# Reshaping a minibinder against an Agrilactobacillus DUF4828 protein

The target was a DUF4828 domain-containing protein from Agrilactobacillus, possibly just one domain of it. Its site was a set of strands and their connecting loops, mixing aromatic, aliphatic and acidic side chains.

Target sequence: MADLFKHSIRWLNDRSQRRKIKRHAKVVENVEPDFSTIFQGKWAFVDPHTKKEHHMVINEQLKIVIDGKLLDGHIIGLSSDLLTFLDHYGFQLKIFAQDFHPAKIYDESSGETYEISDKN

Starting binder, 76 residues: MTKEEAFEEIKKLRKKYIGPRYLEEGGHIPGAPPSEEIPSFNPNVDNLRYLYDSNSPYMSKEDAEYFKELIEILAQ

Predicted starting complex, target first:
Amino acid sequence: MADLFKHSIRWLNDRSQRRKIKRHAKVVENVEPDFSTIFQGKWAFVDPHTKKEHHMVINEQLKIVIDGKLLDGHIIGLSSDLLTFLDHYGFQLKIFAQDFHPAKIYDESSGETYEISDKN
Amino acid sequence: MTKEEAFEEIKKLRKKYIGPRYLEEGGHIPGAPPSEEIPSFNPNVDNLRYLYDSNSPYMSKEDAEYFKELIEILAQ
């Protein structure tokens, strides 16, 4: 639908403004933070109810794989402390970061919050 | 139709078409039991349009058109 496209453009324009500021910082310092790199990598967390360890892989395109299952959806928010994913059923997965490291996951599909291990 | 009534109708369509597919597929975390009810979400129009695009091929033509009309009411 055209409105999702227009919303995506407004969201991308906000990121473009952040990139404009990033570009100016690059001219002065030649160093630019990349919010996506905060979340990329291999992460582990334990379900406190089942005691099972789960593994989450987030790649360069911010695709999210949990225990080998590719989540079907897309990223709707990205900042220095939050990555928000929306799946095709309308449930969100929120990955919270502290000090540029993922720390917690809130999974709306189960209503659970998980602590991320600092091992990856 | 009010925005509140339109949102309630969207929740019915979500339960009818999306609920069974979610219960079959399961949630994001393996081993966590999927809810038998889809949790309520805020009526964010952009998220509803994404939901429509993702799920309208699995709906009847009549219900898919209705879903689209309901979203337009919320967008006004």

The binder's first helix lay against target Y89, its second against target L86 and H88, and the long loop between them reached toward target F91 and D107. All structures and binding outcomes here were computed, not measured. Each mutant was built from, and compared with, the best design up to that point, called the parent sequence.

## 1. E25->P/H28->Y

Binder E25, in helix 1, hydrogen-bonded to target H88 and Y89, while H28, in the loop, bonded to target D87 and D107. Given these changes, the mutant was expected to bind far more weakly than the parent sequence. It could not be placed reliably on the target. Proline may have disrupted the helix, or tyrosine crowded the site.

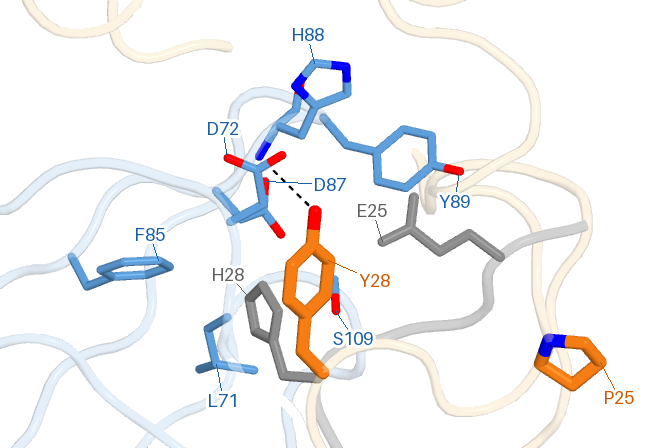
E25->P/H28->Y near target D87, H88 and Y89, with old side chains gray, new ones orange and target residues blue. These views use one predicted model apiece and draw its polar contacts as dashes; some don't hold up in repeat predictions, and the text doesn't count them.

## 2. P30->I

The binder's loop residue P30 rested on target D67. Isoleucine was expected to leave the complex about as strong, and was not kept. It only grazed target H54 and D67, suggesting that little depended on the proline ring.

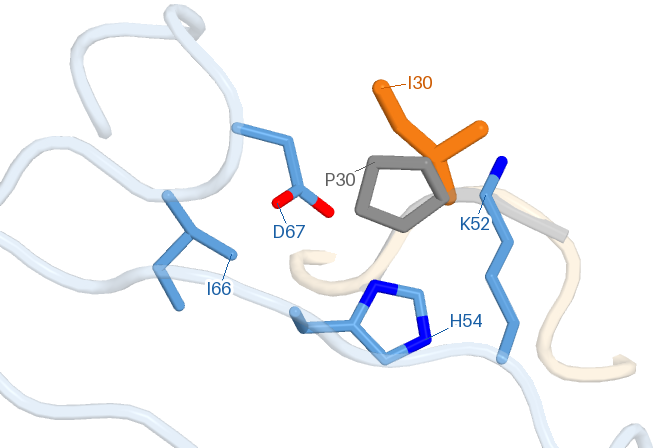
P30->I beside target H54 and D67.

## 3. H28->L/P34->K

In the binder's loop, H28 sat among target L71, F91 and the two aspartates, whereas P34 had no lasting contact. Predicted binding improved greatly, and this became the parent sequence. L28 gave up the aspartate hydrogen bonds but reached target F85 and L93, keeping its backbone bond to target S109. K34 still made no stable contact. Hydrophobic packing at 28 was the likelier explanation, though neither change was tested alone.

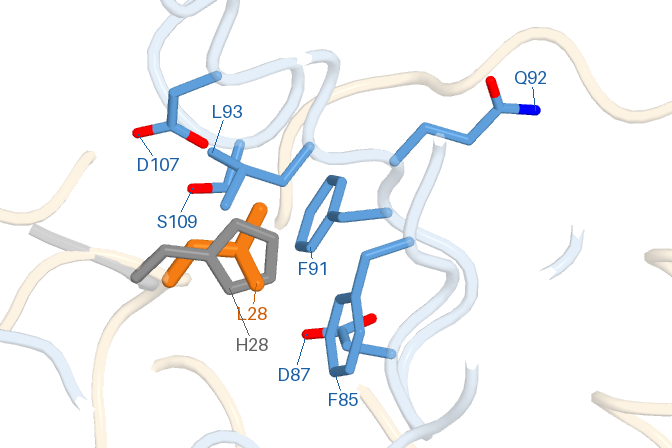
H28->L among target F85, D87, F91, L93 and D107.

## 4. S54->L

Binder S54, in helix 2, lay against target H88. With leucine there, the mutant was expected to fall far short of the parent sequence. Leucine touched the same histidine, so the contacts gave no explanation; perhaps this close approach needed a small side chain.

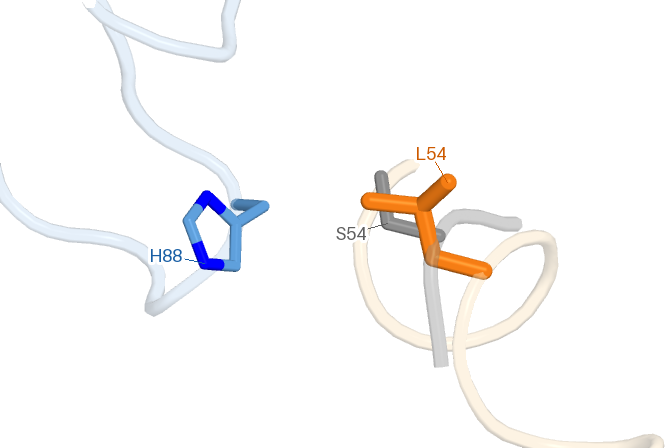
S54->L against target H88.

## 5. N55->Q

Binder N55, also in helix 2, hydrogen-bonded to the backbone of target H88. Lengthening it was expected to make little difference to the complex, and the parent sequence stayed. Glutamine kept that bond and touched target Y89, while binder R14 lost its bond to the Y89 backbone. Either amide apparently served.

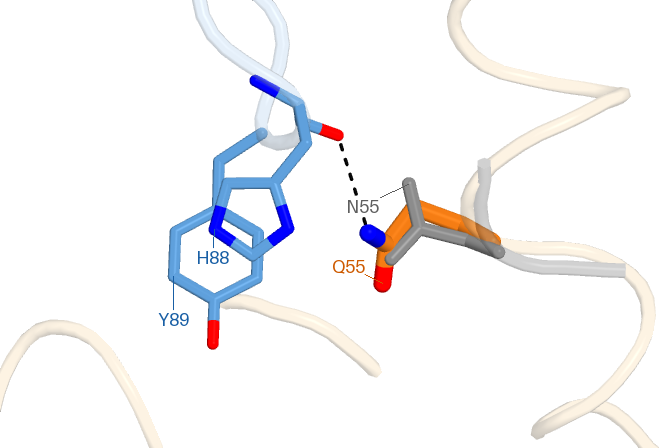
N55->Q with target H88 and Y89.

## 6. G26->A

Binder G26, where helix 1 gave way to the loop, only brushed target Y89. Modelled binding deteriorated sharply with alanine. A26 grazed target K69, and nearby binder L28 lost target F91, D107 and its backbone bond to S109. Glycine can adopt backbone angles that other residues resist, and the turn may have needed them.

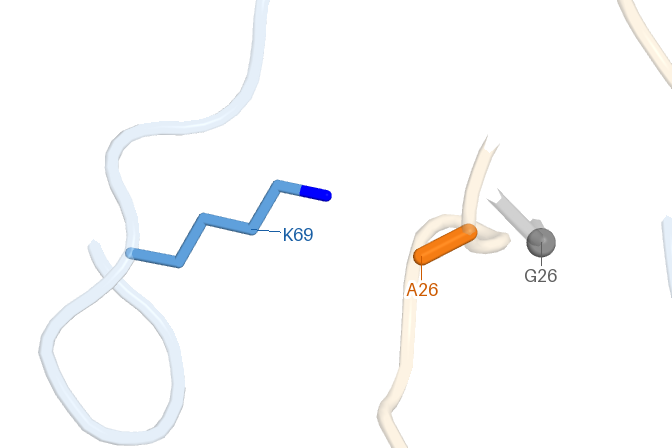
G26->A near target K69.

## 7. S40->I

The binder's loop residue S40 had marginal contact with target F91. Given isoleucine, the mutant was expected to bind much less well. I40 hardly reached target E108, and binder F41 left target G90. A branched hydrophobic residue with nothing to cover may have unsettled the loop.

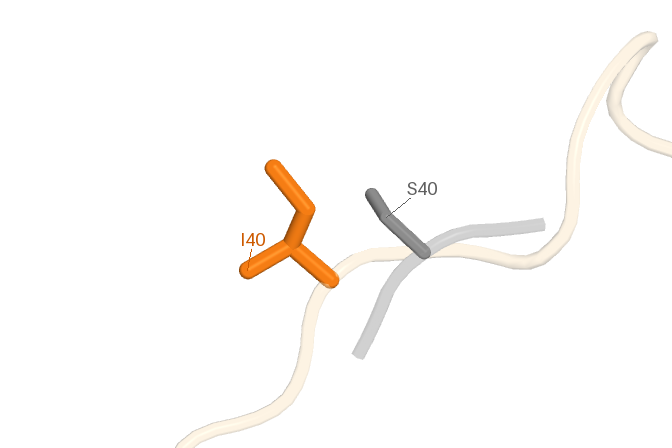
S40->I, with no target residue close enough to be drawn.

## 8. Y50->S

Binder Y50, in helix 2, covered target H74 and L86. Serine was expected to weaken the complex considerably. It scarcely reached either residue, and binder L51 lost target Y89. The broad ring had probably supplied packing that a small side chain could not.

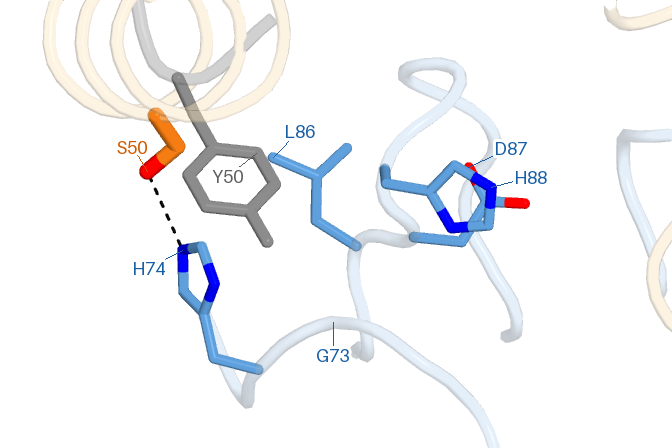
Y50->S facing target H74 and L86.

## 9. L28->V

The binder's loop residue L28 contacted target F85, D87, F91, L93, D107 and S109. Predicted binding declined with valine. V28 touched only target L71, D87 and L93, and binder I29 slipped off target H54 and I66. Hydrophobicity alone seemed insufficient without leucine's reach.

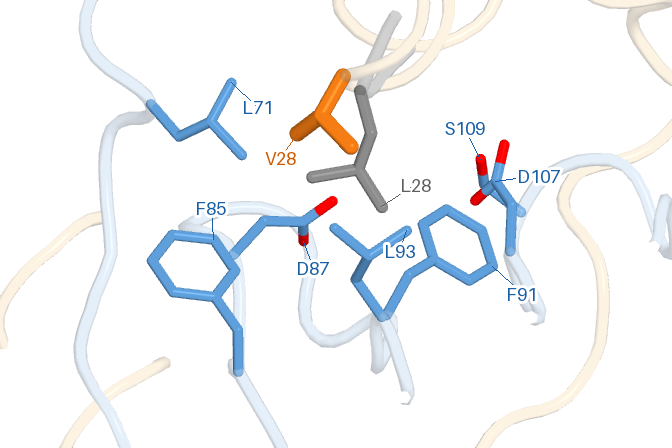
L28->V among target L71, D87, F91 and L93.

## 10. G26->V

Binder G26, at the start of the loop, made only glancing contact with target Y89. With valine, the mutant was expected to trail the parent sequence badly. Like alanine, valine grazed target K69, and binder L28 lost target F91 and S109, again suggesting that the turn needed glycine.

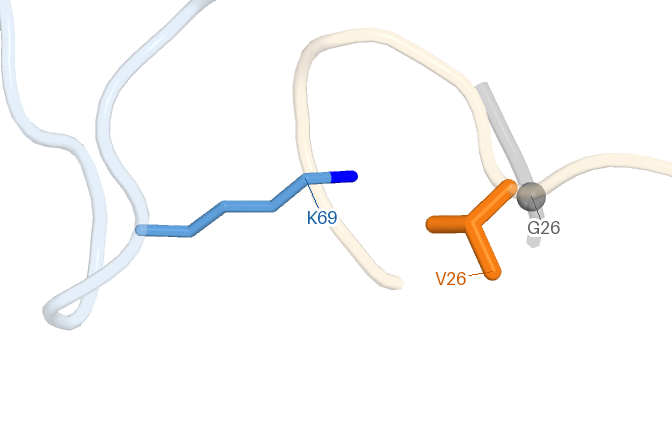
G26->V near target K69.

## 11. R21->I/N55->Q

Binder R21, in helix 1, leaned on target Y89, and N55 bonded to the target's H88 backbone. The pair of changes was expected to weaken the complex severely. I21 still touched the tyrosine, but Q55 made no such bond this time. Since N55->Q alone had been neutral, suspicion fell on replacing the long, charged arginine, or on the combination.

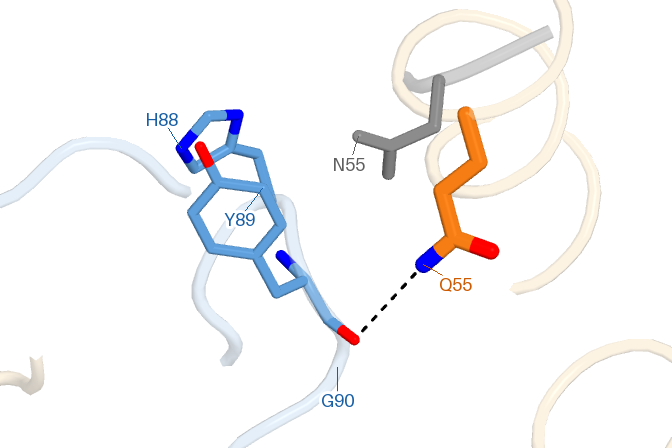
N55->Q beside target H88, Y89 and G90.

## 12. R14->W

Binder R14, in helix 1, hydrogen-bonded to the backbone of target Y89 and touched target F91. Modelled binding improved with tryptophan, giving a new parent sequence. W14 retained both interactions, and binder Y22 gained target Y89 and S109 as L28 released F91 and S109. The indole plausibly offered the same hydrogen-bond donation with a broader, more rigid surface.

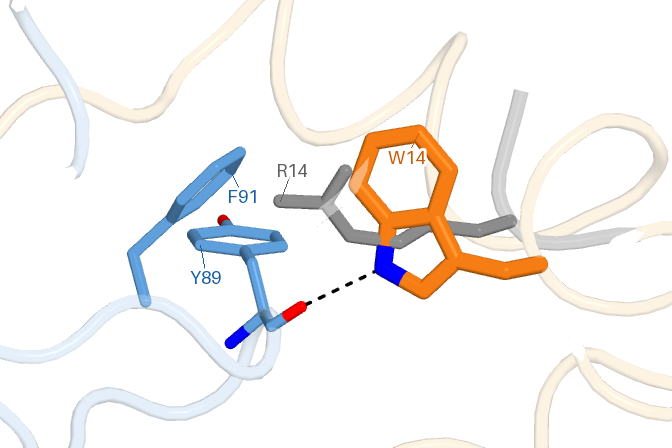
R14->W against target Y89 and F91.

## 13. K34->I/L51->F

The binder's loop residue K34 skimmed target S109, and L51, in helix 2, pressed on target Y89. Given both changes, the mutant was expected to bind far less tightly. F51 stayed on the tyrosine and I34 remained peripheral, but binder P30, P33 and S35 each lost a contact. Either a disturbed loop or crowding at 51 could have been responsible.

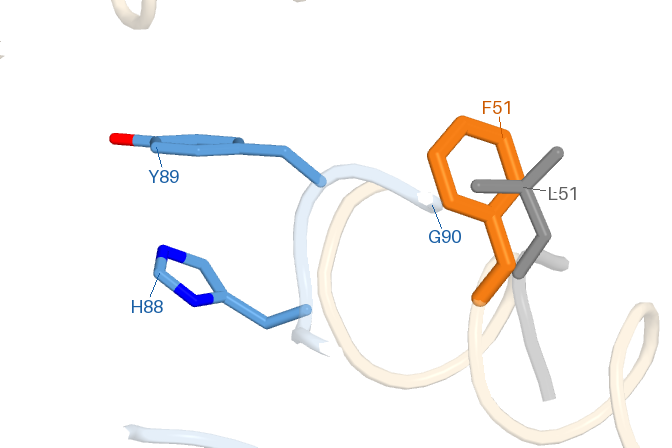
L51->F beside target H88, Y89 and G90.

## 14. N47->R/L51->F

In the binder's helix 2, N47 touched target L86 and L51 touched target Y89. These changes were expected to weaken the complex greatly. Yet R47 added a salt bridge to target E108 and a hydrogen bond to the target's G90 backbone, and F51 also reached G90. The contacts did not explain the loss. Phenylalanine, shared with the previous mutant, was a suspect but was never tested alone.

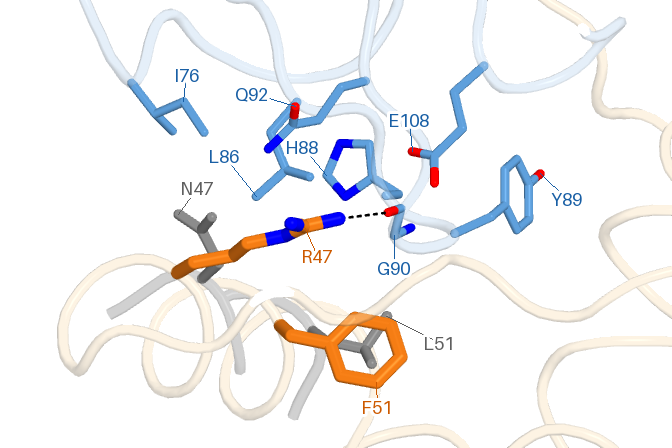
N47->R/L51->F with target L86, Y89, G90 and E108.

## 15. P39->E

The binder's loop residue P39 lay on target G90 and F91. Predicted binding improved with glutamate, and the change was carried forward. E39 hydrogen-bonded through its backbone to target E108, while binder I38 took over G90 and F91. Removing proline frees a backbone NH and loosens the chain, which probably mattered more than the added charge.

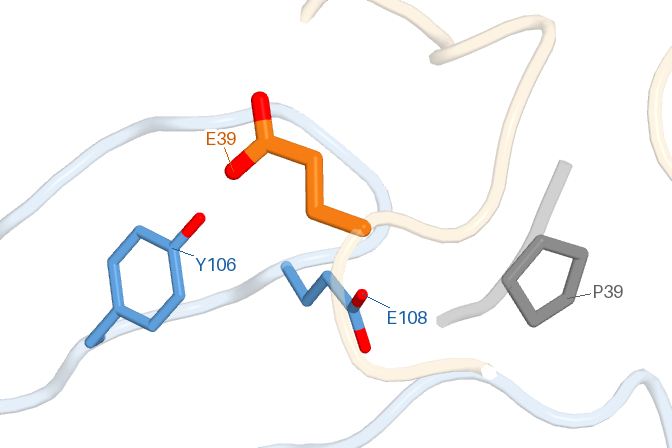
P39->E near target Y106 and E108, with the old binder laid onto the new pose.

## 16. R21->G

Binder R21 flanked target Y89 from helix 1. With glycine, the mutant was expected to fall well below the parent sequence. G21 all but lost the tyrosine, and several loop contacts shifted. Glycine can destabilize a helix, but the earlier isoleucine result suggested that arginine itself was useful.

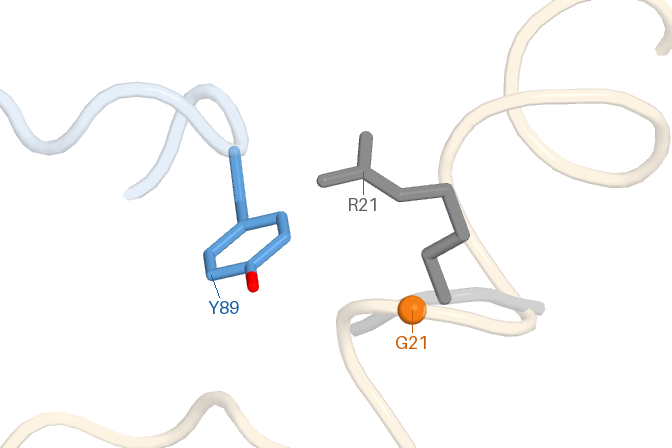
R21->G beside target Y89.

## 17. K34->H

The binder's loop residue K34 was only just in reach of target S109. Histidine was expected to weaken the complex substantially. H34 was equally peripheral, but binder S35 lost target F91 and its backbone-to-backbone bond with S109. As with the isoleucine mutant, position 34 seemed to act through the loop's shape.

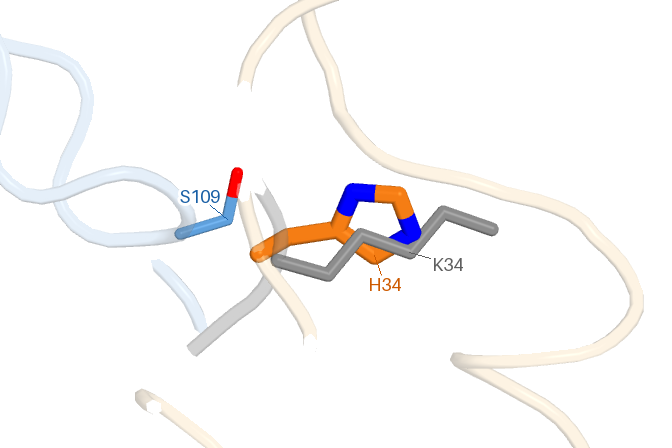
K34->H near target S109.

## 18. E37->D/I38->T

In the binder's loop, E37 brushed target F91, and I38 covered target G90 and F91. Modelled binding declined after these changes. D37 stayed marginal, T38 held no lasting contact, and binder E39 lost its bond to target E108. Losing isoleucine's hydrophobic surface was a plausible cause, though the two changes were not separated.

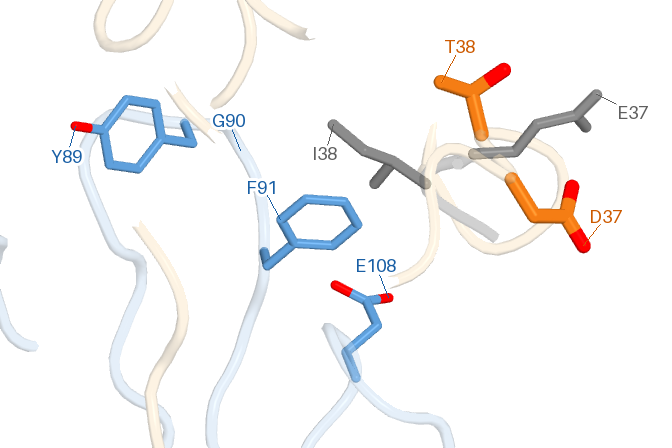
E37->D/I38->T near target G90, F91 and E108.

## What the target favored

The best design was mutant 15, carrying R14->W/H28->L/P34->K/P39->E. It was predicted to bind far better than the starting binder, with a confidently modelled interface.

Final sequence: MTKEEAFEEIKKLWKKYIGPRYLEEGGLIPGAPKSEEIESFNPNVDNLRYLYDSNSPYMSKEDAEYFKELIEILAQ

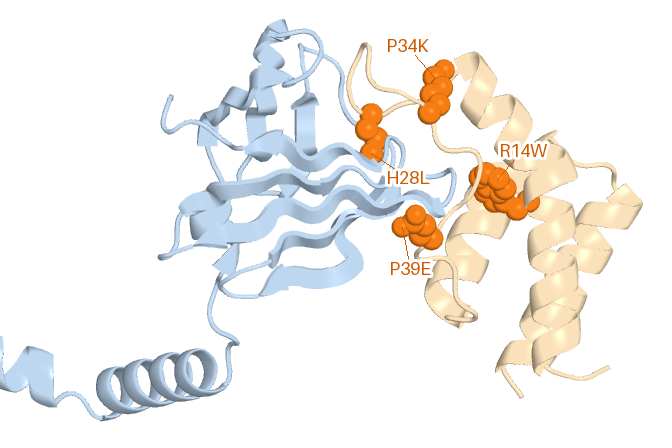
The final complex, with the target pale blue, the binder pale orange and side chains that differ from the start as orange spheres.

The predictions favored surrounding target Y89 from both helices, using binder W14, I18, R21, Y22, E25 and L51. Tryptophan suited position 14, combining a hydrogen bond with aromatic packing. On helix 2, they favored a large ring at 50 over target H74 and L86, a small residue at 54 against target H88, and an amide at 55 for its backbone.

In the binder's loop, they favored leucine at 28 against target L71, L93 and D107, and probably a hydrophobic residue at 38 over target G90 and F91. Binder I29, never varied, covered target F45 and Y114. Hydrogen bonds from binder S35, E39 and S40 to target S109 and E108 completed the interface, with glutamate preferred to proline at 39.

The models argued against replacing binder G26, K34 or S40 with the residues tried, however little those positions touched when tested. They also disfavored giving up R21, shortening 28 or 50, enlarging 54 and, less certainly, phenylalanine at 51. Extra contacts, even a salt bridge, did not by themselves bring better predicted binding.